Side-chain swaps in a minibinder against YhbY

An isoleucine on a β-strand, surrounded by arginines, lysines and histidines, marks this site on YhbY, a ribosome assembly RNA-binding protein from Gammaproteobacteria. All structures here are predicted, and every outcome is computed from them rather than measured.

Target sequence: MELSERQKRYLRALGHRLQPVVRLGAAGASEAVVQELDRALAHHELLKVKVRAADRRQRDALLARLCEATGAALVLRIGHTALLYRPRPEDPRIKLPPP

Starting binder, 84 residues: SYEEEFGFSKEEILEIGLDTFGDIKTLEDIEELMEELMKFFGLSKQKAFELIKAMIKLVAEEKGGELADLLEFIYNAAKEVANQ

The predicted pose of the binder on its target:
Amino acid sequence: MELSERQKRYLRALGHRLQPVVRLGAAGASEAVVQELDRALAHHELLKVKVRAADRRQRDALLARLCEATGAALVLRIGHTALLYRPRPEDPRIKLPPP
Amino acid sequence: SYEEEFGFSKEEILEIGLDTFGDIKTLEDIEELMEELMKFFGLSKQKAFELIKAMIKLVAEEKGGELADLLEFIYNAAKEVANQ
């Protein structure tokens, strides 16, 4: 999905105080991991994940695959922490500002 | 203030610093950090350097002298990257 810089900034502000709800390991983007993340996104729309991978290349590849598989946008990734966003299709709980 | 300049509280900037600085070993690591800050906060290179300086200050206050050599490396490397 495509988010404006204004919308990303809004989501980052909302996400600052979130506790990680999903911790992702080096095992990769298995179907079970994708399903867990998909359920979490459906429930939270905006969520924080901690990514523990062997190196930054593996971390980045994992996040890219998970975002592609779930349709989530990567709002922020700094170090081991990522903020992911996927609105409900018909009536998003989080109301984004205009682009 | 930090919130006005970056949209984060002091505590959030400290958390970013603590989460990222432990992985820094080389100039290339600083180049990546700068790119991440520029990309995700919509910052110019110079503004990303200002944010790194804020992170250094806050981590130094939190950890005392424990990380002094690492923080000096990060500062000098970030300054070099910002001048490229």
């Amino acid at each position: 999905m495509e988010l404006s810089e204004r919308q990303k900034r809004y989501l980052r502000a909302l996400g600052h105080r979130l506790q990680p709800v999903v911790r992702l390991g080096a095992a990769g983007a298995s179907e079970a991991v994708v399903q867990e993340l998909d359920r979490a996104l459906a429930h939270h729309e905006l969520l924080k994940v901690k990514v523990r991978a062997a190196d930054r290349r593996q971390r980045d590849a994992l996040l890219a695959r998970l975002c592609e598989a779930t349709g989530a946008a990567l709002v922020l990734r700094i170090g081991h922490t990522a903020l992911l966003y996927r609105p409900r299709p018909e009536d998003p709980r989080i109301k984004l500002p205009p682009p | 203030s930090y919130e006005e300049e970056f949209g984060f509280s002091k505590e959030e900037i400290l958390e970013i610093g603590l989460d990222t600085f432990g992985d820094i070993k080389t100039l290339e690591d600083i180049e990546e950090l700068m790119e991440e800050l520029m990309k995700f906060f919509g910052l110019s290179k110079q503004k990303a350097f200002e944010l790194i300086k804020a992170m250094i200050k806050l981590v130094a206050e939190e950890k005392g002298g424990e990380l002094a050599d690492l923080l000096e490396f990060i500062y000098n490397a970030a300054k070099e990257v910002a001048n490229q």

The binder presents its second and third helices to the target. From helix 2, Glu12 rests on target His16, Asp19 bonds to target Lys50 and Thr81, Thr20 lies against target Ile78, and Asp23 meets target His80. From helix 3, Glu32 pairs with target Arg56 and Arg59, Glu36 pairs with target Arg77, and Phe40 and Phe41 cover the area around target Arg12 and Leu76. Each variant is built on the baseline, the best design so far, and compared with it.

Variant 1. If p.Glu15Gly/p.Glu36Asp were made, binding is predicted to improve greatly. The shorter Asp36 keeps the salt bridge to target Arg77 and the contact with Ile78, and adds a hydrogen bond to the backbone of target Gly79. In helix 2, Gly15 grazes target His16, where glutamate had no steady partner. Binder Asp19 also gains a salt bridge to target Lys48. The smaller side chains may allow a closer fit, though neither can be credited alone. This becomes the baseline.

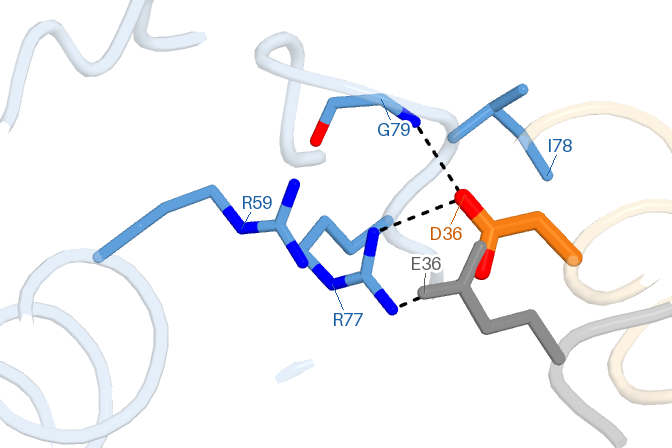
The p.Glu36Asp swap, old side chain gray and new orange, with target Arg59, Arg77, Ile78 and Gly79 in blue. Dashes in these pictures mark polar contacts in a single prediction; the description keeps to bonds found in a majority of the models.

Variant 2. So, p.Asp36Asn versus the baseline: the variant is predicted to bind far more weakly. The binder can no longer be placed reliably on the target. Asparagine has nearly the shape of aspartate but no charge, which suggests that the salt bridge to target Arg77 helps anchor helix 3. Asp36 stays.

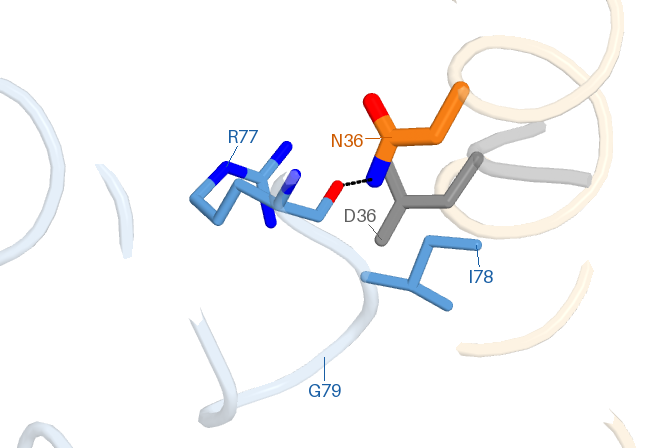
The p.Asp36Asn swap beside target Arg77, Ile78 and Gly79.

Variant 3. With p.Asp23Trp in place, the modelled binder appears to underperform the baseline. Asp23 forms salt bridges with target Lys50 and Arg52 and leans on His80. Tryptophan keeps only the histidine contact, and its ring probably cannot make up for the lost charge pairing. The swap is dropped.

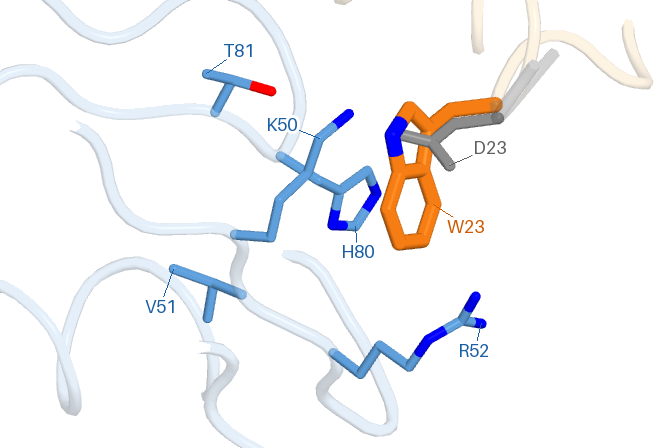
The p.Asp23Trp swap with target Lys50, Arg52, His80 and Thr81.

Variant 4. Predicted affinity for p.Glu28Gln/p.Asp36Gln: a large decline from the baseline. Both swaps neutralize helix 3 acids, Glu28 having paired with target Arg56 and Asp36 with target Arg77, and no dependable complex emerges. Variant 2 suggests that losing the charge at binder position 36 could suffice, but the share of Gln28 is unknown. Neither is kept.

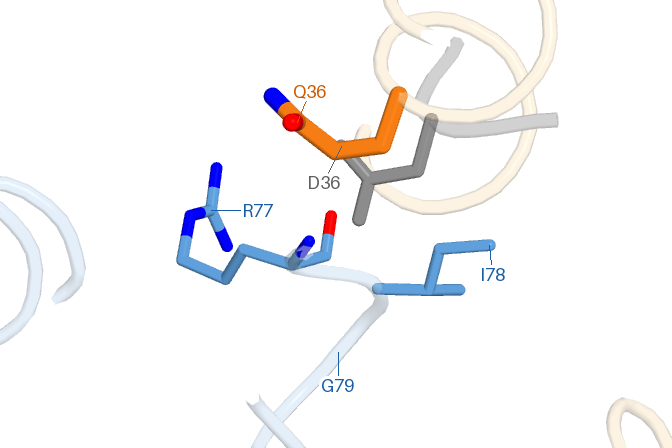
The p.Asp36Gln swap beside target Arg77, Ile78 and Gly79.

Variant 5. A check of p.Asp23Glu in silico points to a downgrade. Like aspartate, Glu23 pairs with target Lys50 and Arg52 and touches His80, so the contacts do not explain the result. Charge alone is apparently not enough here, and the extra methylene may add flexibility or strain. Asp23 stays.

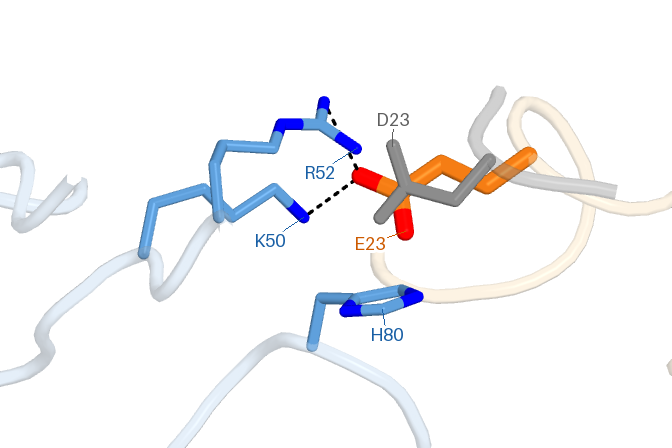
The p.Asp23Glu swap among target Lys50, Arg52 and His80.

Variant 6. The swap under evaluation is p.Phe40Leu, and the result is a predicted tighter binder than the baseline. Phenylalanine lies across target Leu76, Arg77 and Ile78, whereas leucine touches only the aliphatic Leu76 and Ile78. Binder Ile16 now reaches target Ile78 too, although binder Glu28 loses its salt bridge to target Arg56 and binder Phe41 leaves target Leu76. Less bulk may let the helices settle better around this strand. Leu40 joins the baseline.

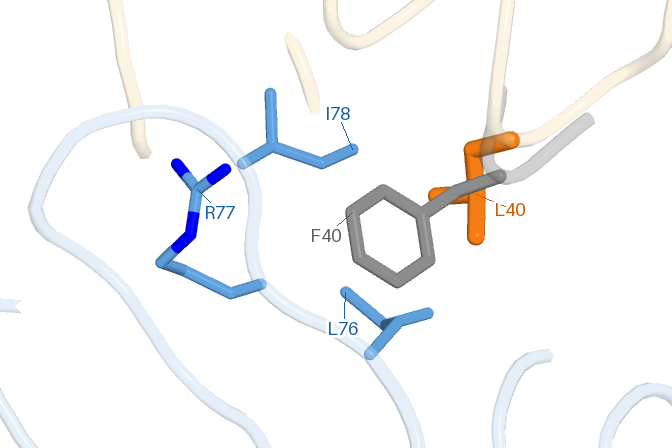
The p.Phe40Leu swap against target Leu76, Arg77 and Ile78.

Variant 7. If p.Thr20Tyr/p.Asp29Gln were made, binding is expected to suffer badly. Tyr20 keeps threonine's contact with target Ile78 and extends to Thr81, while Gln29 in helix 3 gives up a salt bridge to target Arg56. Binder Asp23 also loses target Arg52. Crowding by the ring, the missing charge, or both could be responsible. The baseline stands.

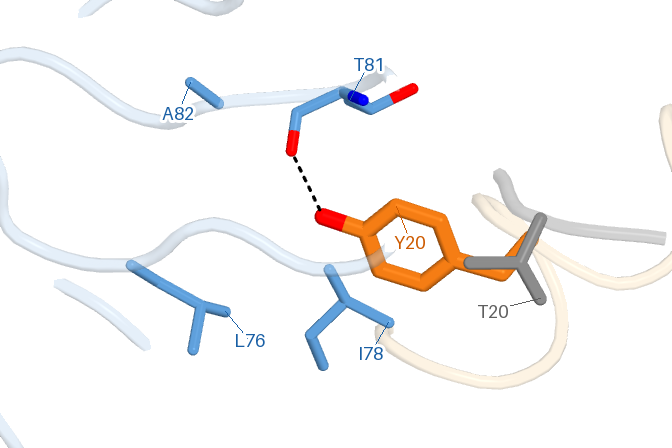
The p.Thr20Tyr swap with target Leu76, Ile78, Thr81 and Ala82.

Variant 8. So, p.Asp19Gln versus the baseline: the variant is computed to bind more weakly. Asp19 sits against target Lys48 and Thr81, with a salt bridge to Lys48 and backbone hydrogen bonds to Lys50 and Thr81. Glutamine retains just the bond to target Lys50, suggesting that this spot suits a short, charged side chain. Asp19 stays.

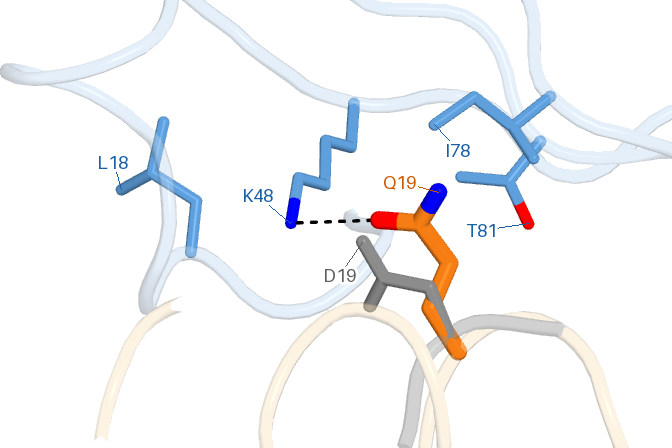
The p.Asp19Gln swap with target Leu18, Lys48, Ile78 and Thr81.

Variant 9. With p.Glu12Tyr/p.Asp36Asn in place, predicted binding falls far below the baseline. Tyrosine cannot supply the salt bridge that Glu12 makes to target Arg12, and asparagine again removes the charge facing target Arg77. The binder finds no convincing position. Since Asn36 alone has that effect, little can be learned about Tyr12. Both are dropped.

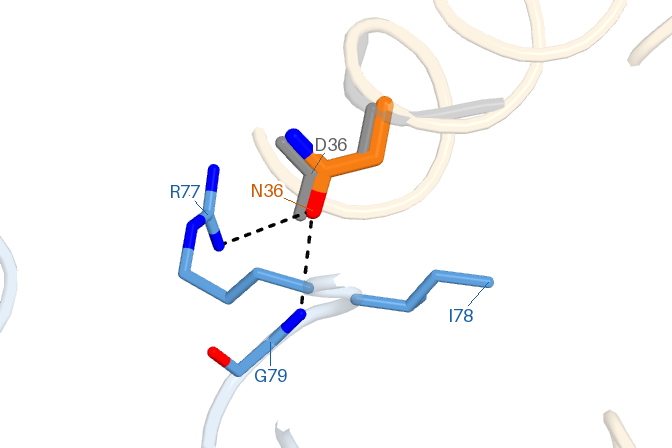
The p.Asp36Asn swap with target Arg77, Ile78 and Gly79.

Variant 10. Checked in silico, p.Phe8Leu looks like an upgrade. This residue, in the loop before helix 2, rests on target Arg12 as either phenylalanine or leucine, so the local contacts offer no clear reason. Farther off, binder Glu35 gains a salt bridge to target Arg56 as binder Glu28 loses a backbone hydrogen bond to it, perhaps reflecting a small shift in seating. Leu8 is carried forward.

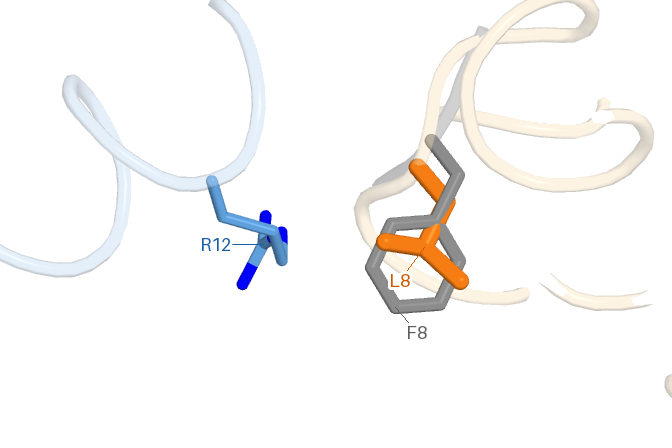
The p.Phe8Leu swap next to target Arg12.

Variant 11. Predicted affinity for p.Glu11Asp/p.Gly22Ser: no real departure from the baseline. Both positions lie in helix 2. Asp11 keeps the contact with target His16 and adds a salt bridge to Arg17, while Ser22 brushes target Lys50, where glycine had no lasting contact. An added ion pair may be worth little if water competes for it. Neither swap is adopted from this variant.

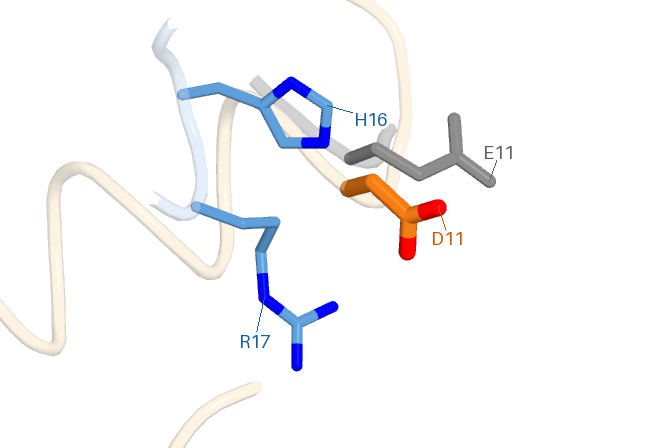
The p.Glu11Asp swap near target His16 and Arg17.

Variant 12. Under evaluation is p.Leu14Tyr/p.Asp19His, and the result is a predicted looser binder than the baseline. His19 preserves the backbone hydrogen bonds to target Lys50 and Thr81 but loses aspartate's packing and its salt bridge to target Lys48. Tyr14, also in helix 2, loses leucine's faint contact with target Arg17. The resemblance to variant 8 points toward position 19 without clearing Tyr14. The baseline is unchanged.

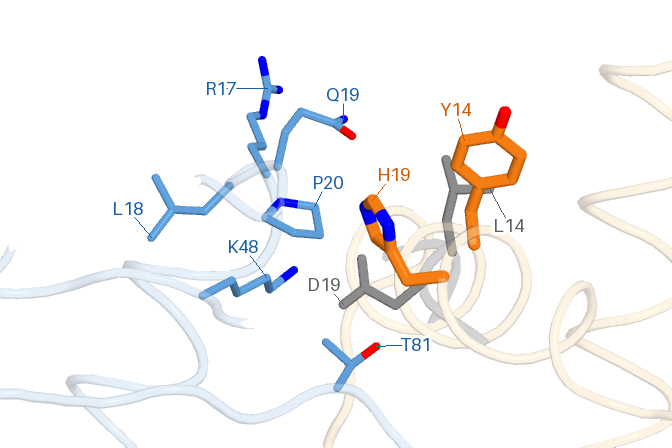
The p.Leu14Tyr/p.Asp19His swaps with target Arg17, Leu18, Lys48 and Thr81.

Variant 13. If p.Glu11Asp/p.Leu40Ala were made, binding is predicted to improve. Asp11 lies on target His16 as glutamate does, this time without a bridge to Arg17. Ala40 only skims target Leu76 and Ile78, but binder Phe41 regains its hold on that leucine. Binder Ile16 leaves target Ile78, and binder Glu32 loses its salt bridge to target Arg56. A benefit from less bulk at position 40 would agree with variant 6, though alanine is not tested alone. Both swaps enter the baseline.

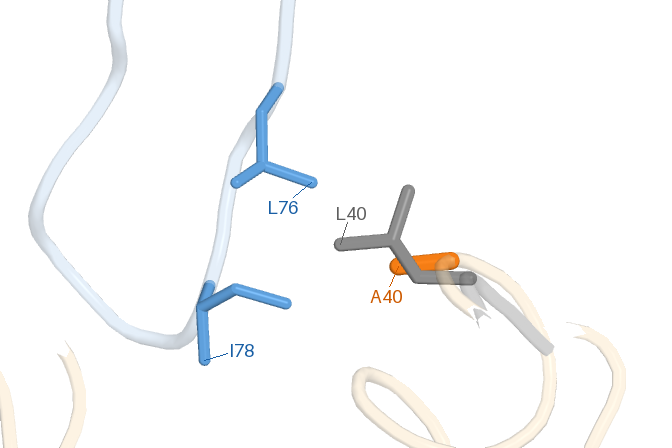
The p.Leu40Ala swap facing target Leu76 and Ile78.

Variant 14. So, p.Asp36Leu versus the baseline: the variant is predicted to bind much more weakly. Asp36 by now pairs with target Arg56 as well as Arg77, and still bonds to the Gly79 backbone. A leucine side chain can do none of this, and the binder's placement becomes uncertain. Despite the nearby target Ile78, this spot seems to call for an acid. Asp36 stays.

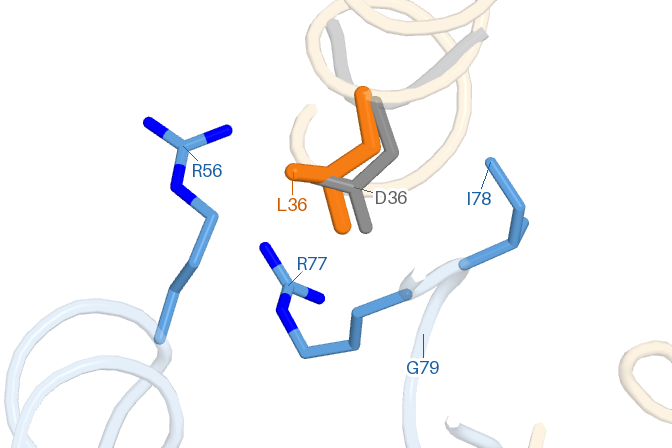
The p.Asp36Leu swap laid onto the earlier design's pose, with target Arg56, Arg77, Ile78 and Gly79.

Variant 15. With p.Asp19Glu/p.Phe41Tyr in place, the modelled binder appears to trail the baseline. Glu19 keeps the salt bridge to target Lys48 but loses the backbone hydrogen bond to Lys50. Tyr41 contacts target Ile78 in place of Arg12 and Leu76. Either the longer acid or the added hydroxyl could disturb the fit, and neither is retained.

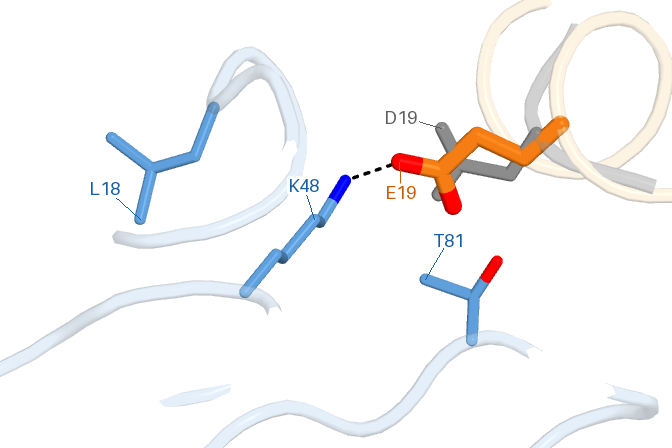
The p.Asp19Glu swap with target Leu18, Lys48 and Thr81.

Variant 16. Predicted affinity for p.Asp19Lys/p.Phe41Trp: a steep decline from the baseline. With no trustworthy complex to inspect, the explanation rests on the old contacts. Lys19 would bring a positive charge toward target Lys48, and Trp41 may be too large for the space by target Arg12 and Leu76. Their effects cannot be separated, and both are dropped.

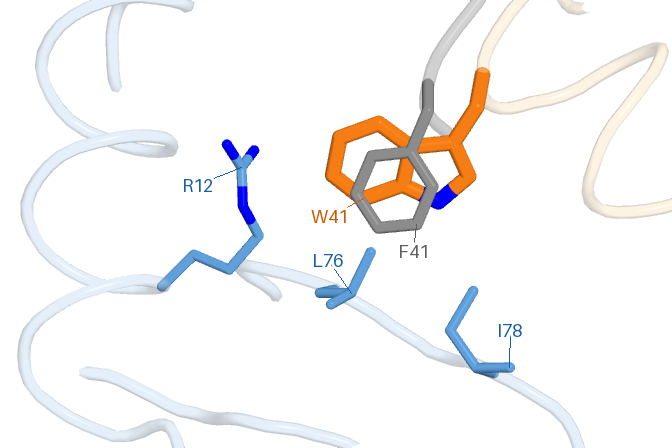
The p.Phe41Trp swap laid onto the earlier design's pose, with target Arg12, Leu76 and Ile78.

Variant 17. Checked in silico, p.Glu4Ser/p.Met55Arg looks like a major downgrade. Neither position, in helices 1 and 4 respectively, steadily touches the target before or after. Binder Glu12 slips off target His16, which hardly explains so large a drop. Arginine in place of a hydrophobic methionine might disturb the binder's own fold, but that is conjecture. The baseline holds.

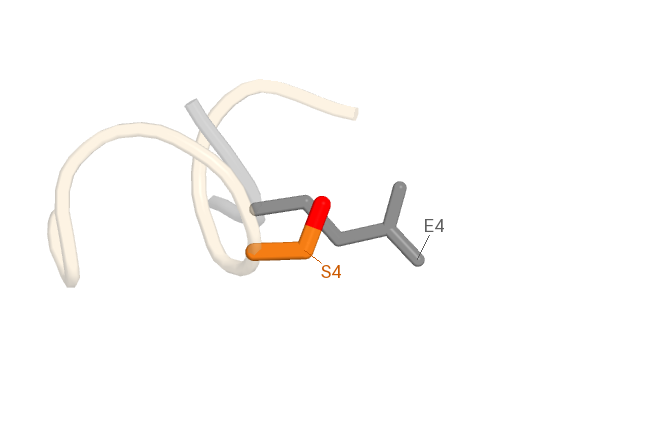
The p.Glu4Ser swap, with no target residue close enough to be drawn.

The best design overall is variant 13, which carries p.Phe8Leu/p.Glu11Asp/p.Glu15Gly/p.Glu36Asp/p.Phe40Ala relative to the start. It is predicted to bind far better than the starting binder, and its interface is modelled with confidence.

Final sequence: SYEEEFGLSKDEILGIGLDTFGDIKTLEDIEELMEDLMKAFGLSKQKAFELIKAMIKLVAEEKGGELADLLEFIYNAAKEVANQ

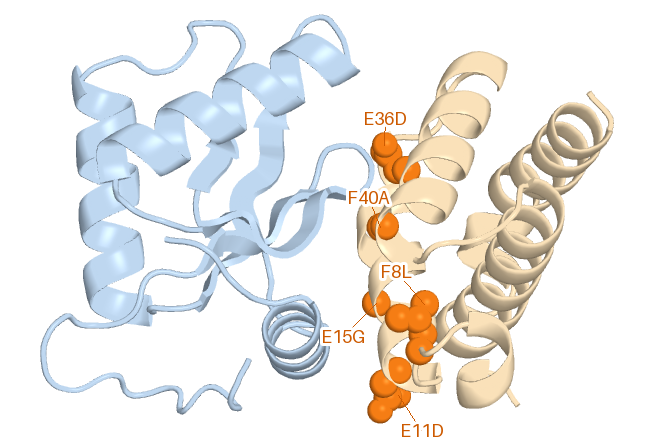
The whole final complex, target pale blue and binder pale orange, with side chains that differ from the start as orange spheres.

The predictions favor a binder that meets this basic surface with short acids. The clearest case is binder Asp36, which pairs with target Arg56 and Arg77 and bonds to the Gly79 backbone. Binder Asp19, facing target Lys48, and binder Asp23, facing target Lys50 and Arg52, also rank above every variant that replaces them. Around these, binder Glu12, Glu32 and Glu35 pair with target Arg12, Arg59 and Arg56 respectively, though their individual worth is untested.

For packing, the predictions favor modest side chains: leucine over phenylalanine at binder positions 8 and 40, with Ala40 and Gly15 each doing well as part of a double swap. Binder Thr20 and Leu37 cover target Ile78, and binder Phe41 rests on target Arg12 and Leu76. The changes to avoid are neutralizing binder position 19, 23 or 36 and lengthening Asp23. On the weaker evidence of paired swaps, the predictions also disfavor glutamate at binder position 19 or 36, a positive charge at 19, bulkier side chains at 20 or 41, and Ser4 together with Arg55, even though that pair lies outside the interface.